# Design review: a minibinder for an ACT domain-containing protein

The target was an ACT domain-containing protein from Pelorhabdus rhamnosifermentans.

Target sequence: MKEQLCMIVENQPNVLLRVFRLLARYGLNVDSLSVISTPDRRLLEITLIAEEESVNQQLVKMLHKLIEVVEVKLTGNQVFQKI

Starting binder sequence: SNNDDYGFIIPFEDLAHMANKKAGLELFGTYAAEVVKLKNQDLSPKEKKKKKKKLNKIFKKYMKKLKNVDDDDDEKQEELFQESSKELEEILQ

The two are predicted to dock like this:
Amino acid sequence: MKEQLCMIVENQPNVLLRVFRLLARYGLNVDSLSVISTPDRRLLEITLIAEEESVNQQLVKMLHKLIEVVEVKLTGNQVFQKI
Amino acid sequence: SNNDDYGFIIPFEDLAHMANKKAGLELFGTYAAEVVKLKNQDLSPKEKKKKKKKLNKIFKKYMKKLKNVDDDDDEKQEELFQESSKELEEILQ
Repeated sequence: MKEQLCMIVENQPNVLLRVFRLLARYGLNVDSLSVISTPDRRLLEITLIAEEESVNQQLVKMLHKLIEVVEVKLTGNQVFQKI
Repeated sequence: SNNDDYGFIIPFEDLAHMANKKAGLELFGTYAAEVVKLKNQDLSPKEKKKKKKKLNKIFKKYMKKLKNVDDDDDEKQEELFQESSKELEEILQ
């Protein structure tokens, strides 16, 4: 079963480093990952699709604690997308 | 320029072996940070494209190296992460 983790973060280099180092600590079983900036905006949308059991409440809490993270959303079951 | 690349998708095969390794997500984070820095630099579109190709080449190089590292070999993974970070950060100096 797949879960989509969507994060909205400030478009700053240090924010991306902090987010991905945190994600790395949790050993996610990731199927896909994208980073997209909004046009003319200061925000990035990070979308990660992973096995549901590898995305947990502790990770979400830790992501919310990052001051530069504007939003963290979990979207329910999703069809696995191939690149 | 401020209208450059907005993202990319990592192929599933490379993503699977990278995402199960701590250094893989850290490598991606460093690469993404340098792409954001490049986007914000006051450079011509041609120069940004040239530097983006260099960043992409380094990222692909280290993804391939990580593919050959065991998931539980933390020392080698950390070594590759440190090497890749140095090479990536040097592109925009």

All structures and binding effects described here were computed, and none was measured.

Trial 1. The mutation was P to W at position 11, in the binder's strand, where the proline had no consistent contact with the target. The W11 variant was predicted to perform on par with the starting design and was not kept. The tryptophan only grazed target L33 and S34, while the backbone of binder Y6 gained a hydrogen bond to target S37. The large ring apparently found little to pack against.

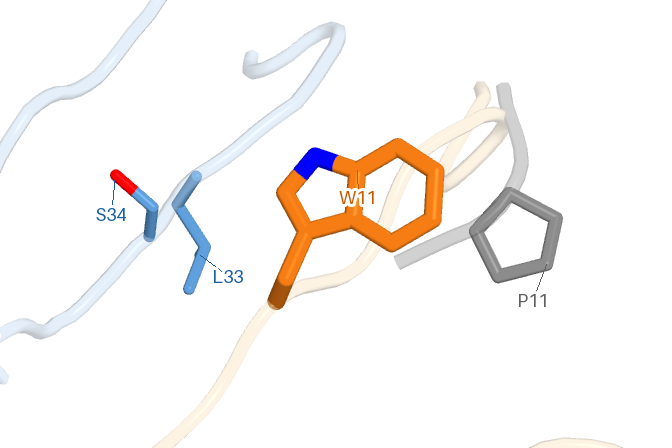
P to W at position 11 near target L33 and S34, with the old binder laid onto the new pose, the old side chain gray, the new one orange and target residues blue. Only one of the repeated predictions is pictured each time, with dashes for its possible hydrogen bonds; the description keeps to bonds found in a majority of the models.

Trial 2. K to W at position 37 replaced a lysine in the binder's first helix that rested on target P13. The prediction was that binding went down, and the mutation was dropped. No reliable pose emerged, so the cause was uncertain; a rigid ring may have fitted here less easily than a flexible lysine.

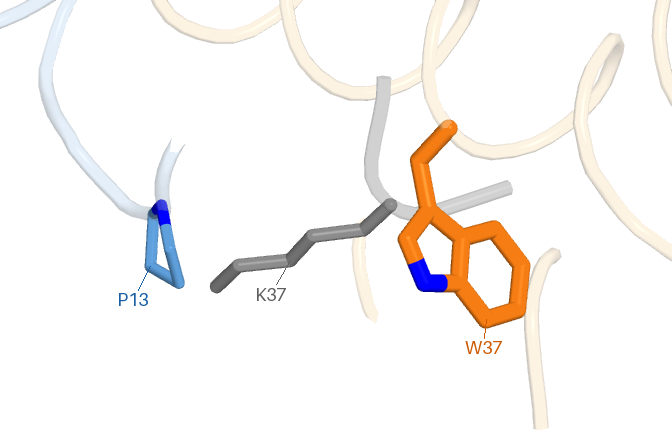
K to W at position 37, with target P13.

Trial 3. L to I at position 15 came together with E to R at position 26. Binder L15, in the loop after the strand, had packed against target V30, and E26, in the first helix, against target R21. Weaker binding was computed for the pair, and neither was kept. The complex could not be placed with confidence. An arginine facing target R21 could have been repelled, but the two mutations were not tested apart.

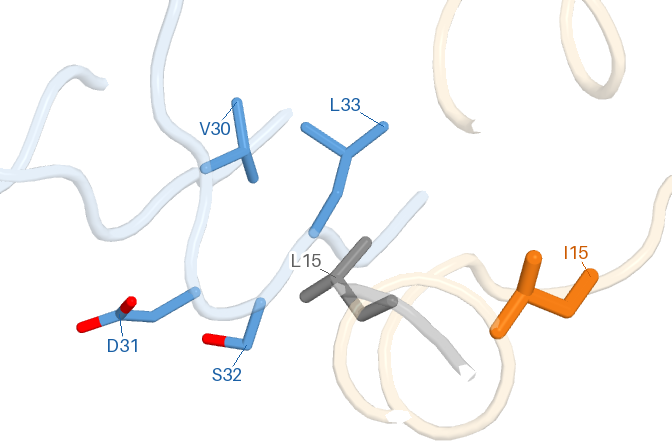
L to I at position 15, with target V30, D31, S32 and L33.

Trial 4. A to S at position 16 changed a binder loop residue that brushed target V30. The S16 variant was predicted to bind better than the starting design and became the best design so far. The serine had no steady contact with the target, so the contacts did not explain the gain.

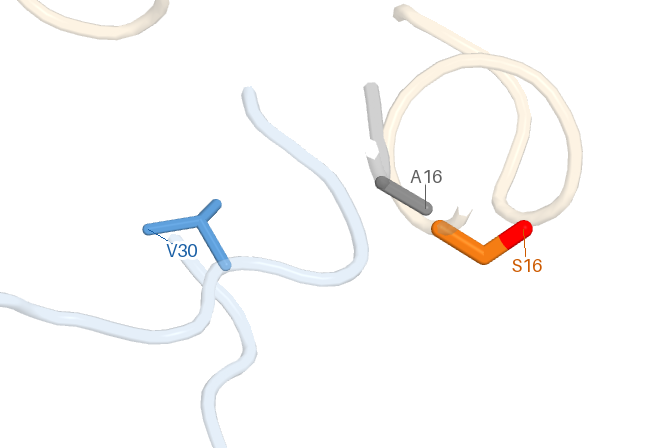
A to S at position 16, with target V30.

Trial 5. F to N at position 12 was paired with G to F at position 29. In the binder's strand, F12 had lain against target D31; in its first helix, G29 had lightly touched target L16, L17 and F20. Predicted binding fell sharply, and both mutations were discarded. There was no trustworthy pose to inspect. A phenyl ring in place of glycine may have crowded the two proteins apart, though losing the ring at position 12 could also have mattered.

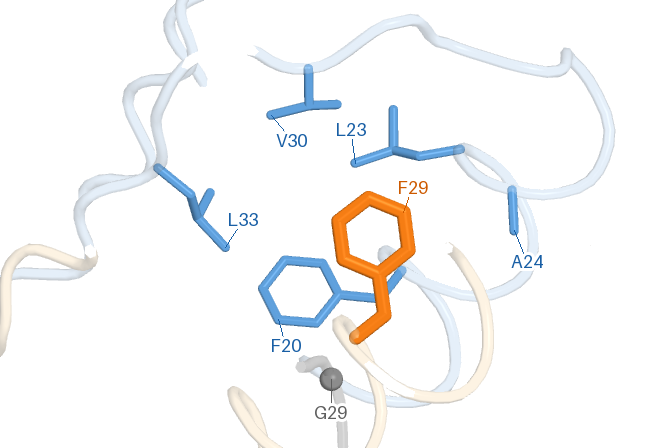
G to F at position 29, with target F20, L23, A24, V30 and L33.

Trial 6. A to L at position 32 enlarged a residue in the binder's first helix that just reached target L16 and V35. Computed binding was essentially unaltered, so the alanine stayed. The leucine packed against target F20 and binder Y6 met target S37, but binder F28 lost target V35. The gains and the loss may have cancelled.

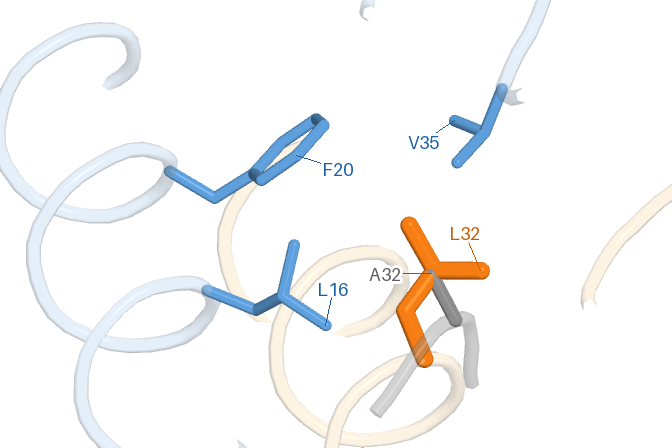
A to L at position 32, with target L16, F20 and V35.

Trial 7. L to E at position 25 put a charge in the binder's first helix, where leucine had packed against target L23 and A24. The E25 variant was predicted to perform far worse than the best design so far and was rejected. It gave no dependable pose. The likely reason was that a carboxylate had to give up its water to sit on a nonpolar surface that offered no partner for it.

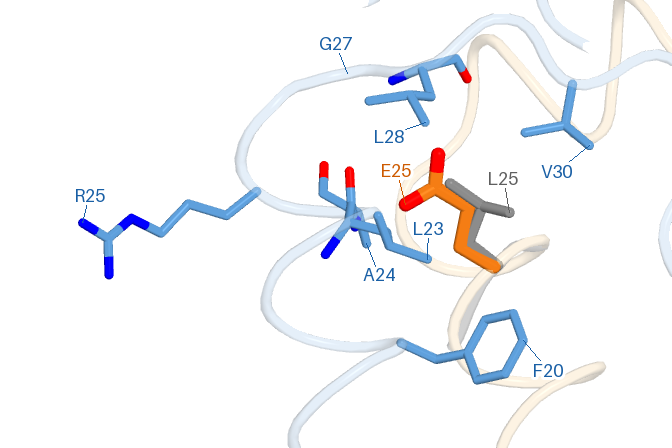
L to E at position 25, with the variant laid onto the earlier design's pose beside target F20, L23, A24 and V30.

Trial 8. L to R at position 15 was combined with F to L at position 28. Binder L15 had by now spanned target V30, D31 and S32, and F28, in the first helix, had covered target F20, L33 and V35. The predicted effect on binding was flat, and neither mutation was retained. R15 kept only target D31, and L28 kept target F20 and L33. Binder I10 gained target L33 and F12 gained target V30 and S32, while binder A33 and K37 left target P13, and A33 also left target L17. Packing seemed to have been traded from helix to strand.

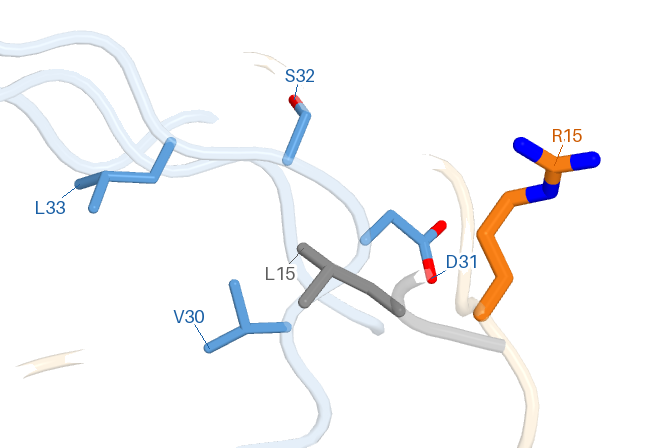
L to R at position 15, with target V30, D31, S32 and L33.

Trial 9. P to F at position 11 again replaced the strand proline, which still lacked a steady target contact. Tighter binding was computed, and F11 was carried forward. The ring only skimmed target L33 and S34, but the pose shifted: the backbone hydrogen bond and packing with target V35 passed from binder F8 to I10, and binder L15 formed a backbone bond with target D31 while leaving S32. The gain probably came from this new pairing of strands. Removing proline, which lacks a backbone NH, could not be the whole explanation, since tryptophan had brought no predicted gain in a slightly different design.

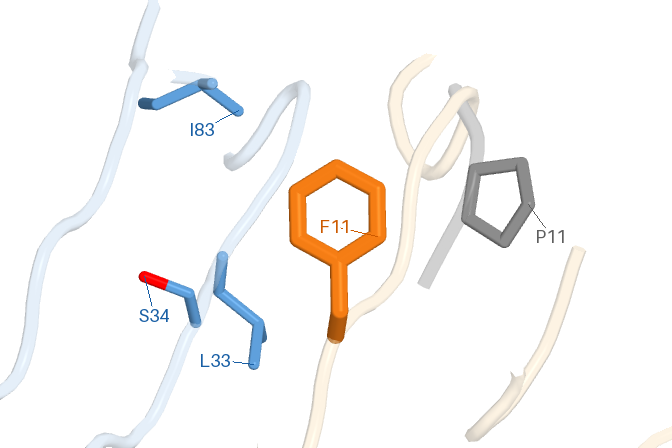
P to F at position 11 near target L33 and S34, with the old binder laid onto the new pose.

Trial 10. F to D at position 8 changed a residue in the loop ahead of the binder's strand, where it had leaned on target I36. The D8 variant was predicted to outperform the best design so far and took its place. Its backbone hydrogen-bonded to target S37. Binder I9 took over the packing on target I36, E13 reached target L33, and E26 reached target A24. With a neighbour covering I36, the ring was apparently dispensable, and an acid plausibly suited the region near target R41.

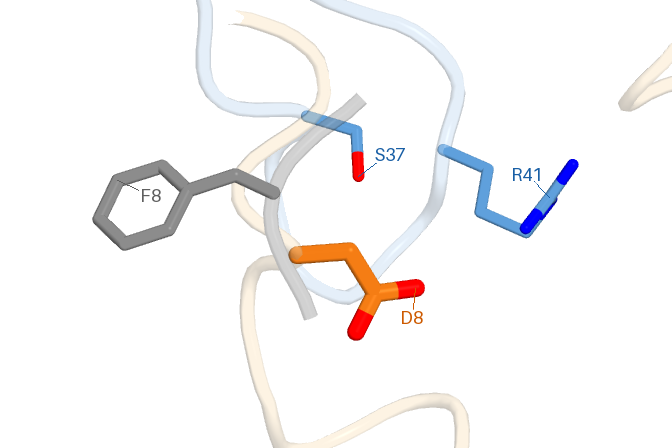
F to D at position 8 near target S37 and R41, with the old binder laid onto the new pose.

Trial 11. G to P at position 7 came with G to A at position 24. Binder G7, in the leading loop, had lightly touched target I36 through P39; G24, in the first helix, had no regular target contact. Predicted binding went up, and both mutations were kept. P7 grazed target I36 and S37, and A24 remained off the interface. Binder I10 moved from target V35 to I36, K21 gained target V30, V36 gained target Q12, and L15 lost target L33. Proline restricts a loop and alanine favors a helix, so a stiffer binder may have helped, but neither mutation could be credited alone.

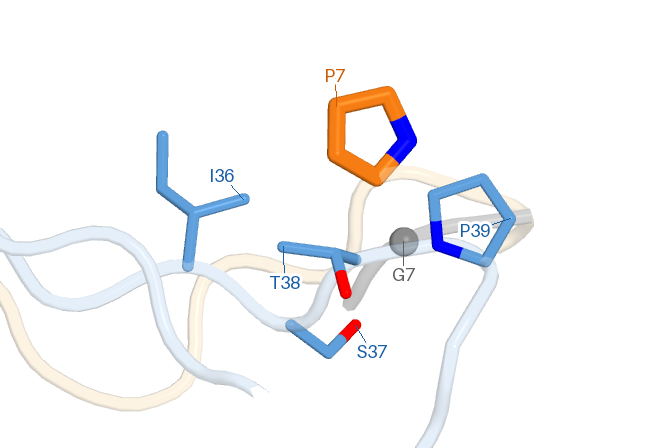
G to P at position 7, with target I36, S37, T38 and P39.

Trial 12. L to Y at position 15 replaced a binder leucine that packed against target V30 and made a backbone hydrogen bond with target D31. Much weaker binding was computed, and the leucine stayed. The tyrosine kept those contacts and added packing on target D31 and L33. However, binder F11 lost its backbone bond and packing with target V35, I10 moved from target I36 to V35, and F12 bonded to the backbone of target L33. The ring seemed to have won its extra contacts by disturbing the strand pairing.

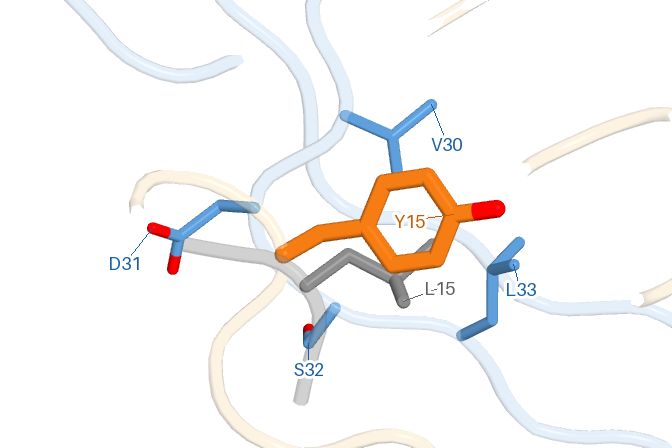
L to Y at position 15, with target V30, D31, S32 and L33.

Trial 13. F to L at position 28 was made alone, at a binder residue then packed against target F20 and L33. The L28 variant was predicted to match the best design so far and was not adopted. Leucine held both contacts amid some reshuffling: binder F11 gained target F20 as L25 lost it, for example. This site appeared to accept an aliphatic side chain as readily as an aromatic one.

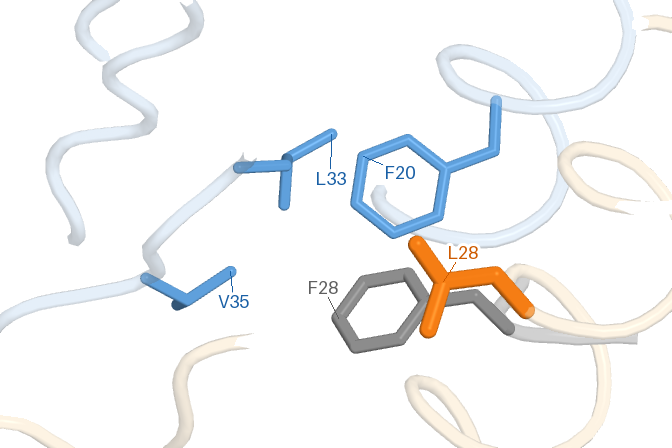
F to L at position 28, with target F20, L33 and V35.

Trial 14. K to Y at position 21 changed a lysine in the binder's first helix that lay against target N29 and V30 and hydrogen-bonded to the V30 backbone. Predicted binding dropped steeply, so the lysine was retained. The tyrosine bonded to the backbone of target L28 instead and packed on target L28 and N29. Binder L25 lost target V30, S16 lost target D31, and E13 lost target L33. The slender lysine had probably secured this target loop in a way the ring could not.

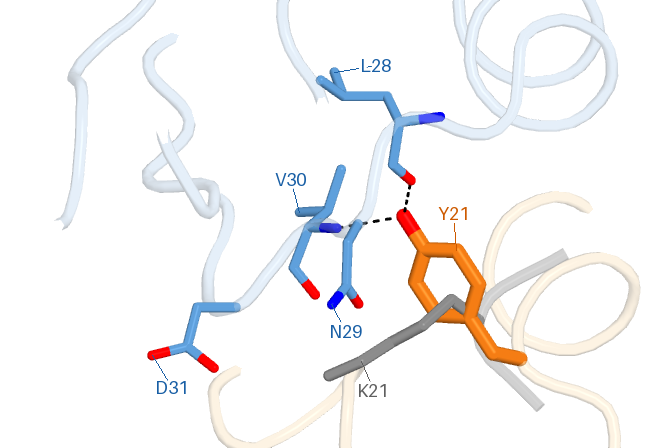
K to Y at position 21, with target L28, N29, V30 and D31.

Trial 15. D to I at position 8 was paired with F to V at position 28. The backbone of binder D8 had bonded to target S37, and F28 had packed against target F20 and L33. The computed result was weaker binding, and the pair was dropped. I8 packed on target I36 without the S37 bonds, and V28 reached only target L33. The backbone bond with target V35 passed from binder F11 to I9. Either the slipped strand or the thinner packing could have been responsible.

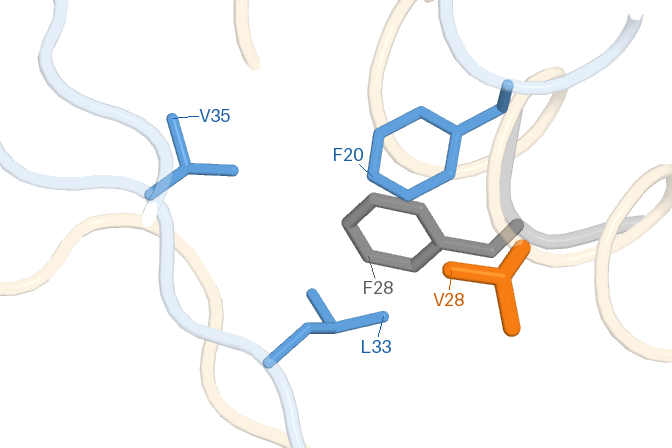
F to V at position 28, with target F20, L33 and V35.

Trial 16. Three mutations came together: F to I at position 12, F to V at position 28, and A to L at position 32. Binder F12 had grazed target S32, L33 and S34, F28 had packed against target F20 and L33, and A32 had brushed target L16. This variant was predicted to bind better than the best design so far, and all three were carried forward. I12 remained marginal, V28 kept both contacts, and L32 packed against target F20 and V35. Binder I9 gained target V35 and F11 gained target L33, while I10 lost target I36 and E13 lost its packing on L33. Shrinking position 28 may have made room for leucine one helical turn away, which had been neutral alone, but no mutation was isolated in this design.

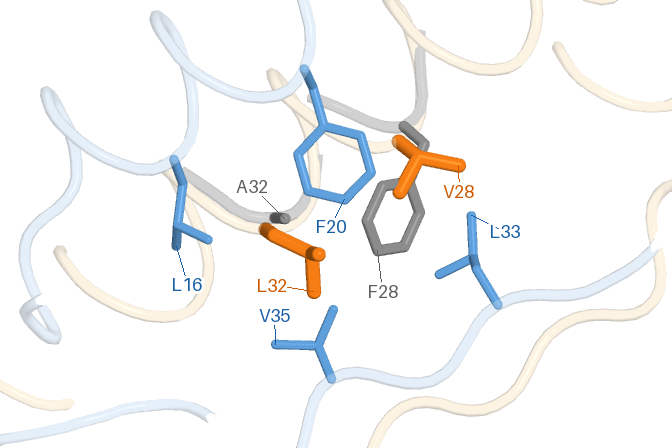
F to V at position 28 and A to L at position 32, with target L16, F20, L33 and V35.

Trial 17. I to V at position 10, D to G at position 14, and K to Q at position 52 were made together. In the binder's strand, I10 had lightly touched target V35, and D14 target D31 and S32; K52, in the second helix, had no steady target contact. Predicted binding went down, and none was kept. Binder V10, I12 and G14 made backbone bonds with target V35, L33 and D31 respectively, while Q52 stayed off the interface. Binder I9 gained target I36 but lost target L44 and its bonds to S37. The strand appeared to have slipped by one residue, though which mutation caused this was unclear.

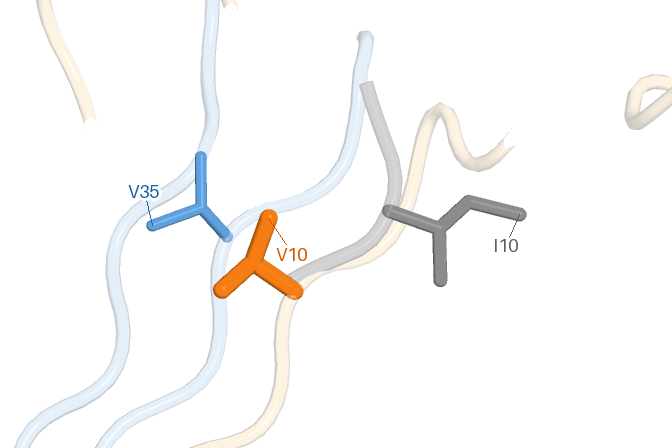
I to V at position 10, with target V35.

Trial 18. I to G at position 9 removed a side chain from the binder's strand that packed against target V35 and L44, at a residue whose backbone bonded to target S37. Weaker binding was computed, and the isoleucine stayed. The glycine only brushed target V35 and I36. Binder F11 lost its packing on target L33 and V35 and its backbone bond with V35, although I12 gained target L33 and D14 bonded to target D31. Isoleucine had probably both supplied packing and held the strand in register.

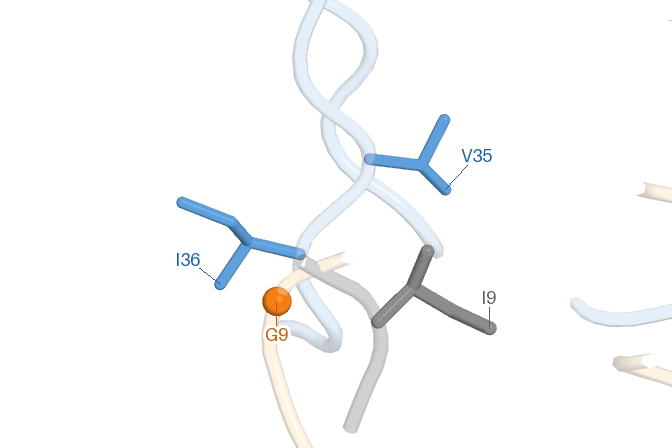
I to G at position 9 near target V35 and I36, with the old binder laid onto the new pose.

The best design overall came from trial 16. It carried P7, D8, F11, I12, S16, A24, V28 and L32, and was predicted to bind far better than the starting design, with a confidently modelled interface.

Final binder sequence: SNNDDYPDIIFIEDLSHMANKKAALELVGTYLAEVVKLKNQDLSPKEKKKKKKKLNKIFKKYMKKLKNVDDDDDEKQEELFQESSKELEEILQ

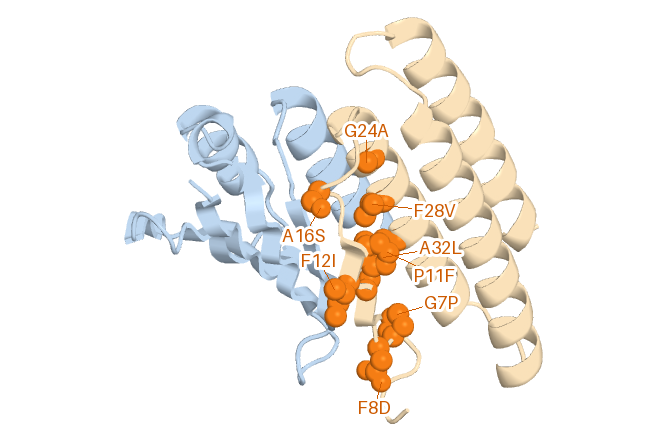
The whole final complex, with the target pale blue, the binder pale orange and side chains that differ from the start as orange spheres.

The predictions favored a binder that paired with the target's strand from D31 to S37. In the final model, binder I9 made a backbone bond with target S37, F11 with V35, E13 with L33, and both L15 and S16 with D31. Hydrophobic side chains supported this pairing: binder I9 on target V35 and L44, F11 on L33 and V35, and L15 on V30. Just ahead of the strand, an acid at binder position 8 formed a salt bridge with target R41.

They also favored a helix presenting small to medium nonpolar side chains to the target's helix and adjoining strand. Binder L25 covered target F20, L23, A24 and V30, while V28 and L32 shared target F20. Binder A33, V36 and K37 gathered around target P13, and a lysine at binder position 21 hydrogen-bonded to the backbone of target V30.

The predictions argued most strongly against glutamate at binder position 25, tyrosine at 15 or 21, and the combination of N12 with F29. They also disfavored glycine at 9 and tryptophan at 37. Extra side-chain contacts were a poor guide to predicted binding when they came at the expense of the established strand pairing.